Mutations at the interface of a minibinder and an ArsR-family regulator

The target is a predicted ArsR-family transcriptional regulator from Actinomycetes, possibly a single domain of it: MDALSAVAALHDPVRRALYDYVVAQGREVSRNEAAEAVGVQRTLAAFHLDKLVEAGLLEAGFKRLNERTGPGSGRPAKVYRRALGEVAVAVPPRDYRTLALVLAEVVDAVGAEEQAEAAARRVGERLARRAVEAKTGADASGAPDGGGADDAAAPEGGAGAGPDGGWGIAEVLRERGYEPYRDGDVLRLRNCPFHVLSEEHPLLVCSMNLALCQGLLRGLGEPEVEARSDPRPGECCVSFAPSKNKNY

The starting binder is a 68-residue minibinder: SLEALIRRLAARPVLRKYARFLGRYLDNRRAYPNGGLTPGEQRSNDRWVMRRLARFARARAEREAARQ

The predicted pose of the binder on its target:
Amino acid sequence: MDALSAVAALHDPVRRALYDYVVAQGREVSRNEAAEAVGVQRTLAAFHLDKLVEAGLLEAGFKRLNERTGPGSGRPAKVYRRALGEVAVAVPPRDYRTLALVLAEVVDAVGAEEQAEAAARRVGERLARRAVEAKTGADASGAPDGGGADDAAAPEGGAGAGPDGGWGIAEVLRERGYEPYRDGDVLRLRNCPFHVLSEEHPLLVCSMNLALCQGLLRGLGEPEVEARSDPRPGECCVSFAPSKNKNY
Amino acid sequence: SLEALIRRLAARPVLRKYARFLGRYLDNRRAYPNGGLTPGEQRSNDRWVMRRLARFARARAEREAARQ
């Protein structure tokens, strides 16, 4: 399956909804679970999930969903998970990956890791400020509603303190492809947008990624949240948790 | 064991610049021990991190030696 055909498989809204659900769980998902979550019949869900497997976007397997043992414990059910690898199409073609690899080799060769981190922090701060301005500008560009009410000017404050309450950072992370999710009091990231680079220069790229995320927090004005180096297999090496700063 | 691990990394020149990353990882682990992992899962994750670091440090040392 070529990259264009694989991306085209996500054009169907139901198939995309099923894909998004499966990916968001970070585990194997049965067709029954996916069908229920998306609100479609099981046979339709199975059809679309199998199309996603044919496209190379999901992988199929079998798992006992009932953990009981003994006779009659049930057959393994077909389950789906995100396939490894990435699919990307650009028109016209671009190769920013190659240039990024070249620059990473230079940084590593001259030992400029601290300068790279500082630059990543500045870029992260700028990206966060732009995201805030885009939302504020979009809200303000709507037609005025008669000169009395003025409650659309700023986003409501972040949802409370803590990873679950760091909604501002979670939305920015989602827009940038990190795929954030809550794991207790920690906000973890299922995807690293720099995955390929992190395989070639894992410590440099993860250090810059942490700095970028720190910059995002700074640009959002989120002092109650801290970005941390927290590598785990198959996930981004950055997580977010409540800051352990002294109380007032 | 954390201090011993950092000390071993810092003693190897090709690994010295990675000690900062490992230090941050171990500080996070100490600060947030309930980060969704059981103690056994934590040990497994620590081993995975260490194997990954060792593999990449070995590859870099081999590239450096080949340039000589």

The site has an acidic region, a hydrophobic patch and a proline-rich loop. The target's Asp108, Glu113, Glu114 and Glu117 supply the negative charge, and Pro202, Leu203 and Cys206 the hydrophobic surface, all from helices. A strand carrying Arg228 and Ser229 leads into the loop of Asp230, Pro231, Arg232 and Pro233. The binder meets this surface with its second and third helices and the loop between them. Every structure and binding outcome here is a computational prediction, not a measurement.

The first variant changes the binder's Phe56 to Ile, in helix 3, and is predicted to harm binding. The phenylalanine ring rests on the target's Pro202, whereas with isoleucine the binder cannot be placed reliably. Aromatic rings stack well on proline, and a shorter, branched side chain probably cannot supply the same flat face. Phe56 stays.

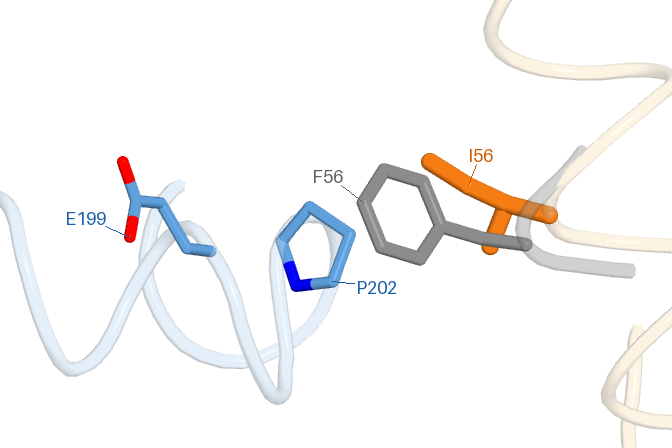
Phe56 to Ile, laid onto the earlier design's pose, with the old side chain in gray, the new one in orange and the target's Glu199 and Pro202 in blue. Here and below, any dashes link polar atoms that lie close in one sampled model; some don't hold up in repeat predictions, and the text doesn't count them.

With Asn28 to Arg, in binder helix 2, predicted affinity holds about steady. Asparagine lies against the target's Arg228 and Asp230 and hydrogen bonds to the aspartate. Arginine keeps that packing and forms a salt bridge with Asp230, but also brings its charge near the target's Arg232. Attraction and repulsion may roughly cancel, and the mutation is not kept.

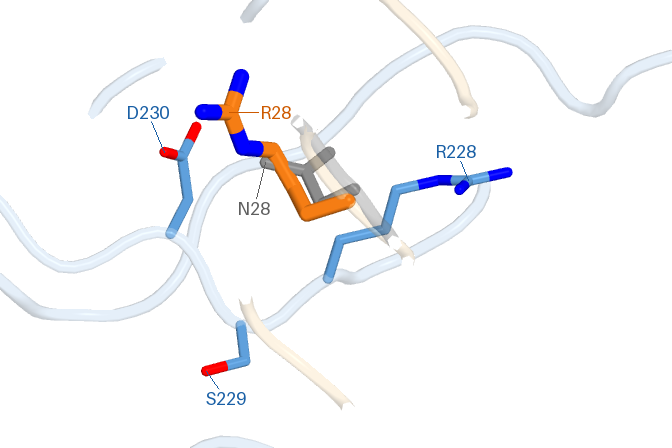
Asn28 to Arg, beside the target's Arg228, Ser229 and Asp230.

In complex with the target, the Asn45 to Pro variant is predicted to bind less favorably than the best design so far. Asn45, in binder helix 3, hydrogen bonds to the backbone of the target's Pro231, and the variant has no dependable binding position. Proline cannot donate that bond and may also distort the helix, so either effect could be responsible. The asparagine remains.

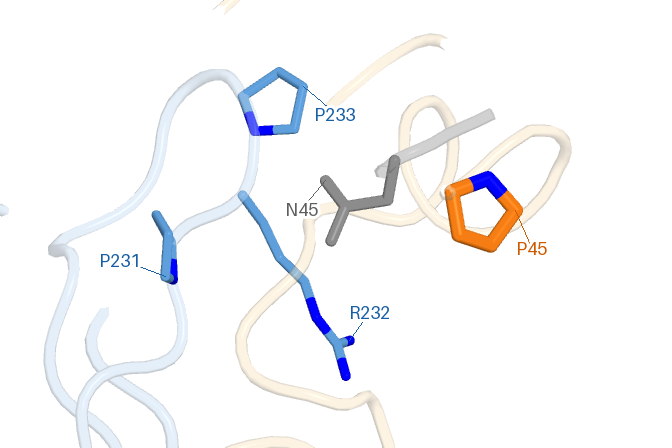
Asn45 to Pro, laid onto the earlier design's pose, with the target's Pro231, Arg232 and Pro233.

A binder carrying Arg24 to Thr, in helix 2, is expected to track the best design so far closely. The salt bridge to the target's Glu117 gives way to packing against its Ser229, and the binder's Lys17 picks up a contact with the target's Leu203. The new packing may make up for the lost charge pair, but with no clear gain, Arg24 is retained.

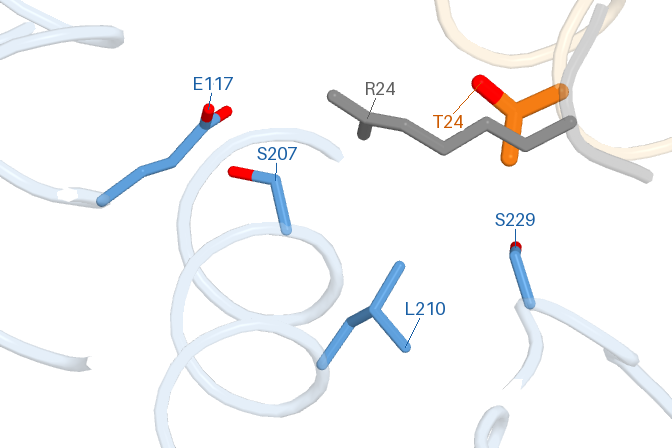
Arg24 to Thr, among the target's Glu117, Ser207, Leu210 and Ser229.

Tyr25 to Glu, also in binder helix 2, is computed to be a probable impairment. Tyrosine covers the target's Pro231, and with glutamate the arrangement of the complex becomes uncertain. A carboxylate is presumably a poor partner for the nonpolar proline ring, since it is costly to take out of water. The variant is dropped.

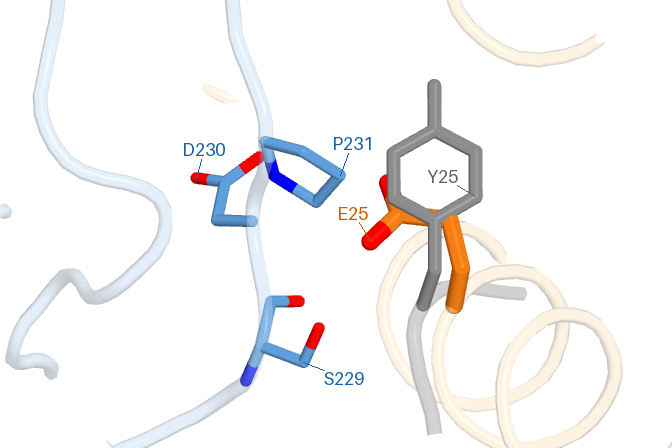
Tyr25 to Glu, near the target's Ser229, Asp230 and Pro231.

The Phe21 to Ile variant is predicted to engage the target about as strongly as the best design so far. From binder helix 2, phenylalanine spans the target's Leu203, Cys206 and Pro231. Isoleucine reaches only Leu203, while the binder's Asn28 gains packing against the target's Ser229. Hydrophobic contact with Leu203 may be the main requirement here. The starting design still stands.

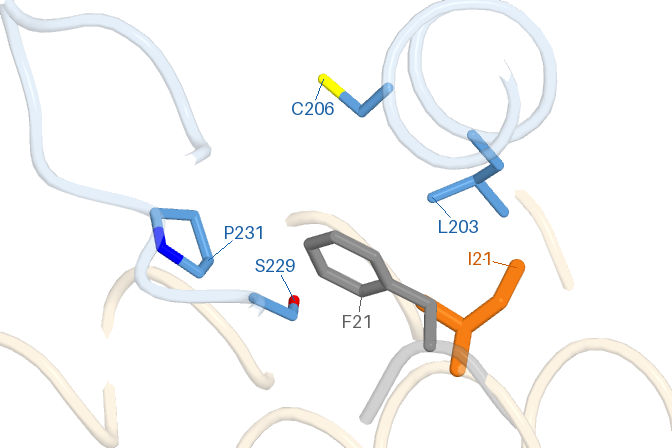
Phe21 to Ile, with the target's Leu203, Cys206, Ser229 and Pro231.

For predicted binding, Arg20 to Lys in binder helix 2 is beneficial. Arginine pairs with the target's Glu117 alone, whereas lysine bridges to both Glu114 and Glu117. Elsewhere, the binder's Asn28 loses its hydrogen bond to the target's Asp230. The charge is unchanged, so the advantage probably comes from how the compact ammonium group fits between the glutamates. This becomes the best design so far, and Lys20 is carried forward.

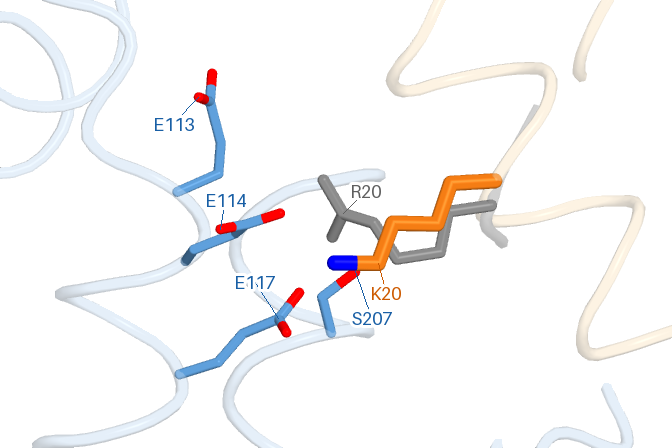
Arg20 to Lys, with the target's Glu113, Glu114, Glu117 and Ser207.

When the binder takes Asn28 to Trp, computed affinity goes down sharply. In the Lys20 design, this asparagine lies against the target's Arg228 and hydrogen bonds to it; the tryptophan variant yields no trustworthy complex. Since the long, flexible arginine is tolerated in the starting design, the trouble may be the rigid, largely nonpolar bulk of the indole at a polar spot. Asn28 stays.

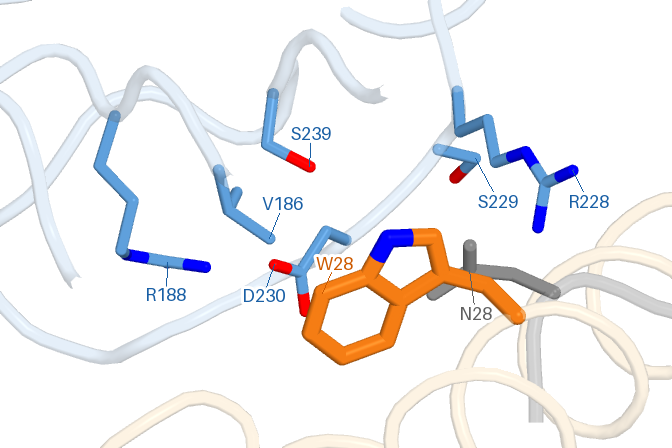
Asn28 to Trp, with the target's Val186, Arg188, Arg228, Ser229, Asp230 and Ser239.

In the modelled complex, the Trp48 to Glu variant is predicted to bind less favorably than the best design so far. Tryptophan extends from binder helix 3 across the target's Pro231, Arg232 and Pro233, while glutamate makes no lasting contact. One might expect an acid to pair with Arg232, but this loop seems better served by a broad ring lying over it. The mutation is set aside.

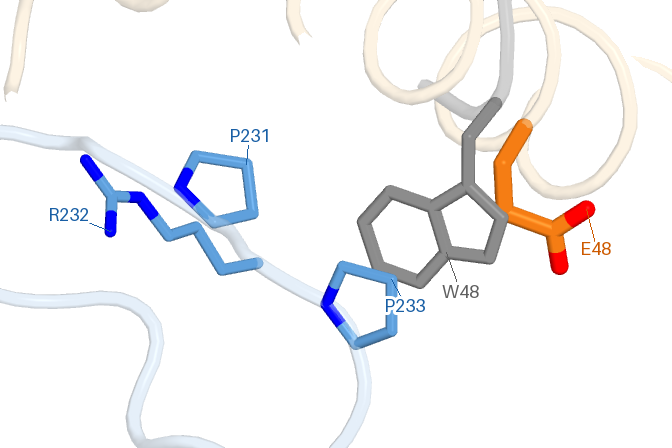
Trp48 to Glu, by the target's Pro231, Arg232 and Pro233.

With Arg24 to Ala included, the binder is expected to underperform the best design so far by a wide margin. Alanine cannot replace the salt bridge to the target's Glu117, and the binder's placement is no longer well defined. It is probably also too small to offer the substitute packing seen with threonine, although that variant has Arg20, so the comparison is imperfect. Arg24 is kept.

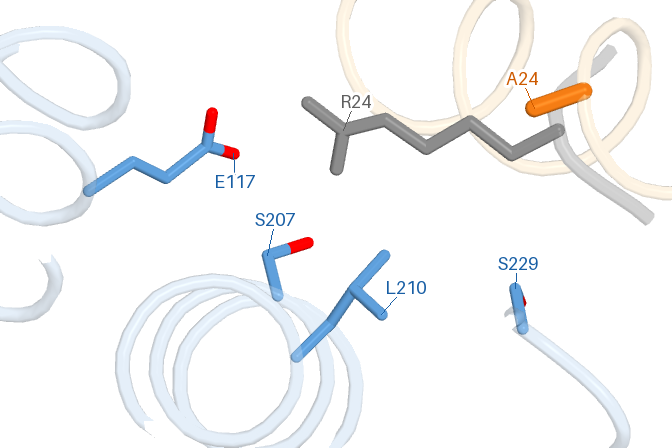
Arg24 to Ala, laid onto the earlier design's pose, with the target's Glu117, Ser207, Leu210 and Ser229.

Lys20 to Phe in the binder is modelled as a probable impairment, and a large one. Lysine's salt bridges to the target's Glu114 and Glu117 are impossible for phenylalanine, and no convincing binding mode emerges. A nonpolar ring would likely shield those carboxylates from water without balancing their charge. Lys20 remains.

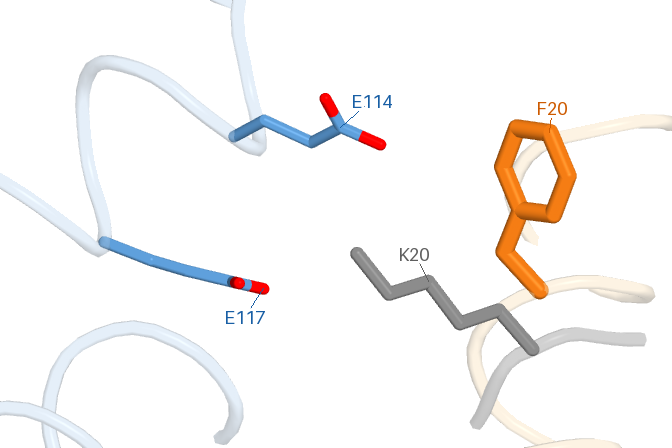
Lys20 to Phe, next to the target's Glu114 and Glu117.

The binder's Arg24 to Asn variant is predicted to engage the target less strongly than the best design so far. In place of the salt bridge to the target's Glu117, asparagine only grazes Ser229. Taken with threonine and alanine, this suggests that losing the bridge is costly unless something compensates, whether new packing or perhaps an arginine at position 20. The variant is not kept.

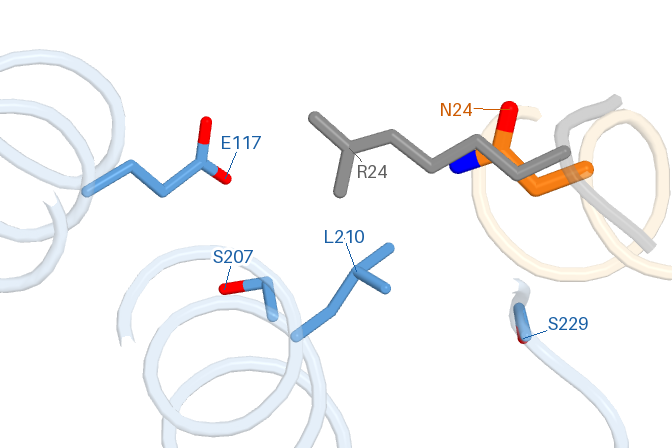
Arg24 to Asn, among the target's Glu117, Ser207, Leu210 and Ser229.

For computed binding, Gly35 to Ser in the binder's loop is inconsequential. Both residues hydrogen bond to the target's Arg232 through their backbone, which would explain why adding a small side chain makes little difference. The design continues with glycine.

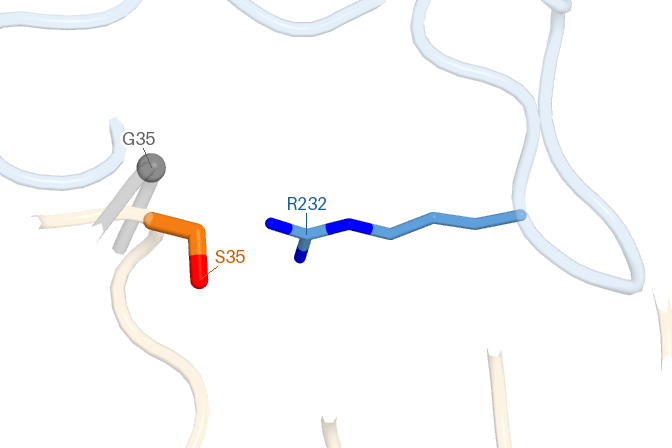
Gly35 to Ser, beside the target's Arg232.

With Lys17 to Phe, in binder helix 2, predicted affinity goes up greatly. Lysine forms salt bridges with the target's Asp108 and Glu113 and lies along Glu113 and Leu203. Phenylalanine gives up the bridges, keeps the packing and extends it to Ser207. Meanwhile, the binder's Arg60 gains a salt bridge to Glu113 and a hydrogen bond to the backbone of Asp108. The binder's Asn28 gains a hydrogen bond to the target's Ser229 backbone, and the binder's Phe21 loses contact with the target's Pro231. The new ring probably fills the space at the edge of the hydrophobic patch better, while Arg60 satisfies the nearby acids. This is the new best design so far, carrying Phe17 and Lys20.

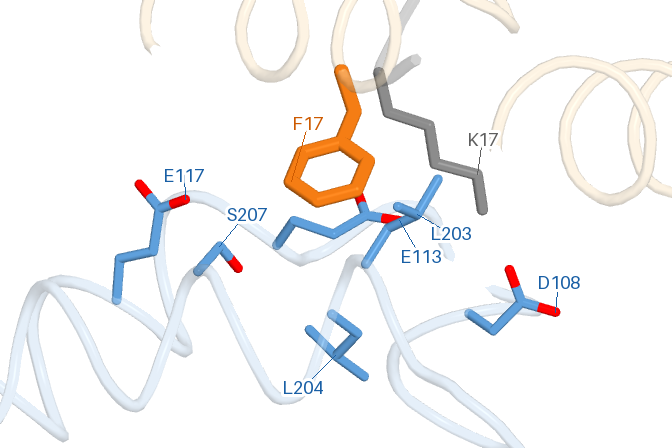
Lys17 to Phe, with the target's Asp108, Glu113, Glu117, Leu203, Leu204 and Ser207.

In complex with the target, the binder's Phe17 to Val variant is computed to bind far less favorably than the best design so far. Valine still touches the target's Glu113 but falls short of Leu203 and Ser207. The binder's Phe21 also loses the target's Cys206, and the binder's Arg60 loses the hydrogen bond to the Asp108 backbone. Being hydrophobic is apparently not enough without the reach to cover Leu203, so Phe17 stays.

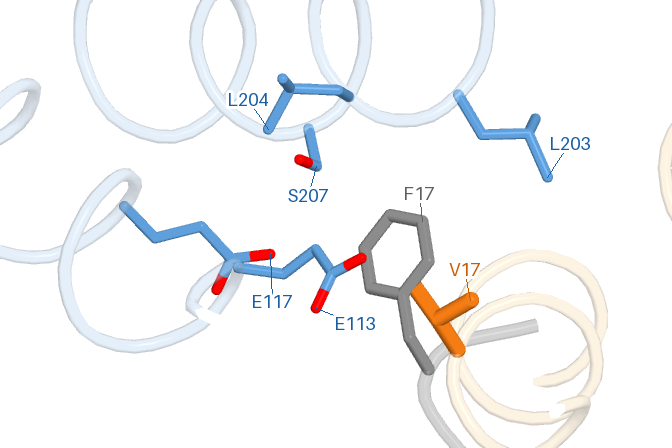
Phe17 to Val, with the target's Glu113, Glu117, Leu203, Leu204 and Ser207.

The best design overall combines Lys17 to Phe with Arg20 to Lys, has a confidently modelled interface, and is predicted to bind far better than the start: SLEALIRRLAARPVLRFYAKFLGRYLDNRRAYPNGGLTPGEQRSNDRWVMRRLARFARARAEREAARQ

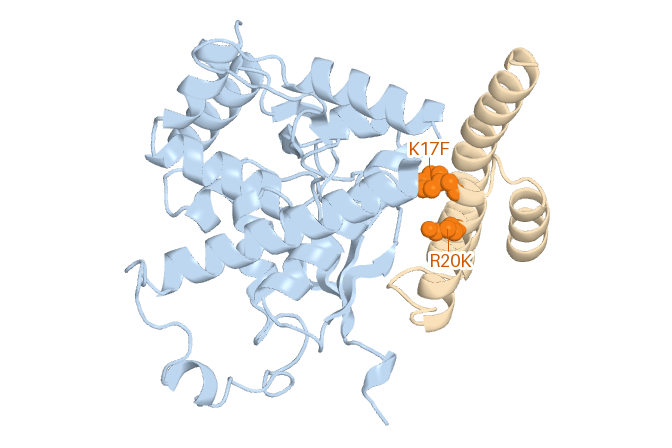
The whole final complex, with the target in pale blue, the binder in pale orange and the side chains that differ from the start, Phe17 and Lys20, as orange spheres.

Against this target, the predictions favor broad aromatic side chains over the nonpolar surfaces. The binder's Phe17 sits against the target's Glu113, Leu203 and Ser207, its Phe56 on Pro202, its Tyr25 on Pro231, and its Trp48 across Pro231 to Pro233. Binder position 21 accepts either phenylalanine or isoleucine against Leu203. The binder's Tyr18 and Leu53 also touch that leucine, and its Tyr32 rests on the target's Arg228, Ala241 and Lys244, though no variant tests them.

Opposite the acidic region, the predictions favor positive charge. In the final model, the binder's Lys20 pairs with the target's Glu114, Arg24 with Glu117, Arg60 with Asp108 and Glu113, and Arg63 with Asp108. Along the target's strand and loop, they favor hydrogen bonds from the binder's Asn28 and Asn45 and from the backbone at position 35, where glycine and serine serve about equally.

By the same predictions, the things to avoid in the binder are smaller branched residues at 17 or 56, acids at 25 or 48, a nonpolar ring at 20, rigid bulk at 28, proline at 45, and removing the charge at 24 with nothing to make up for it.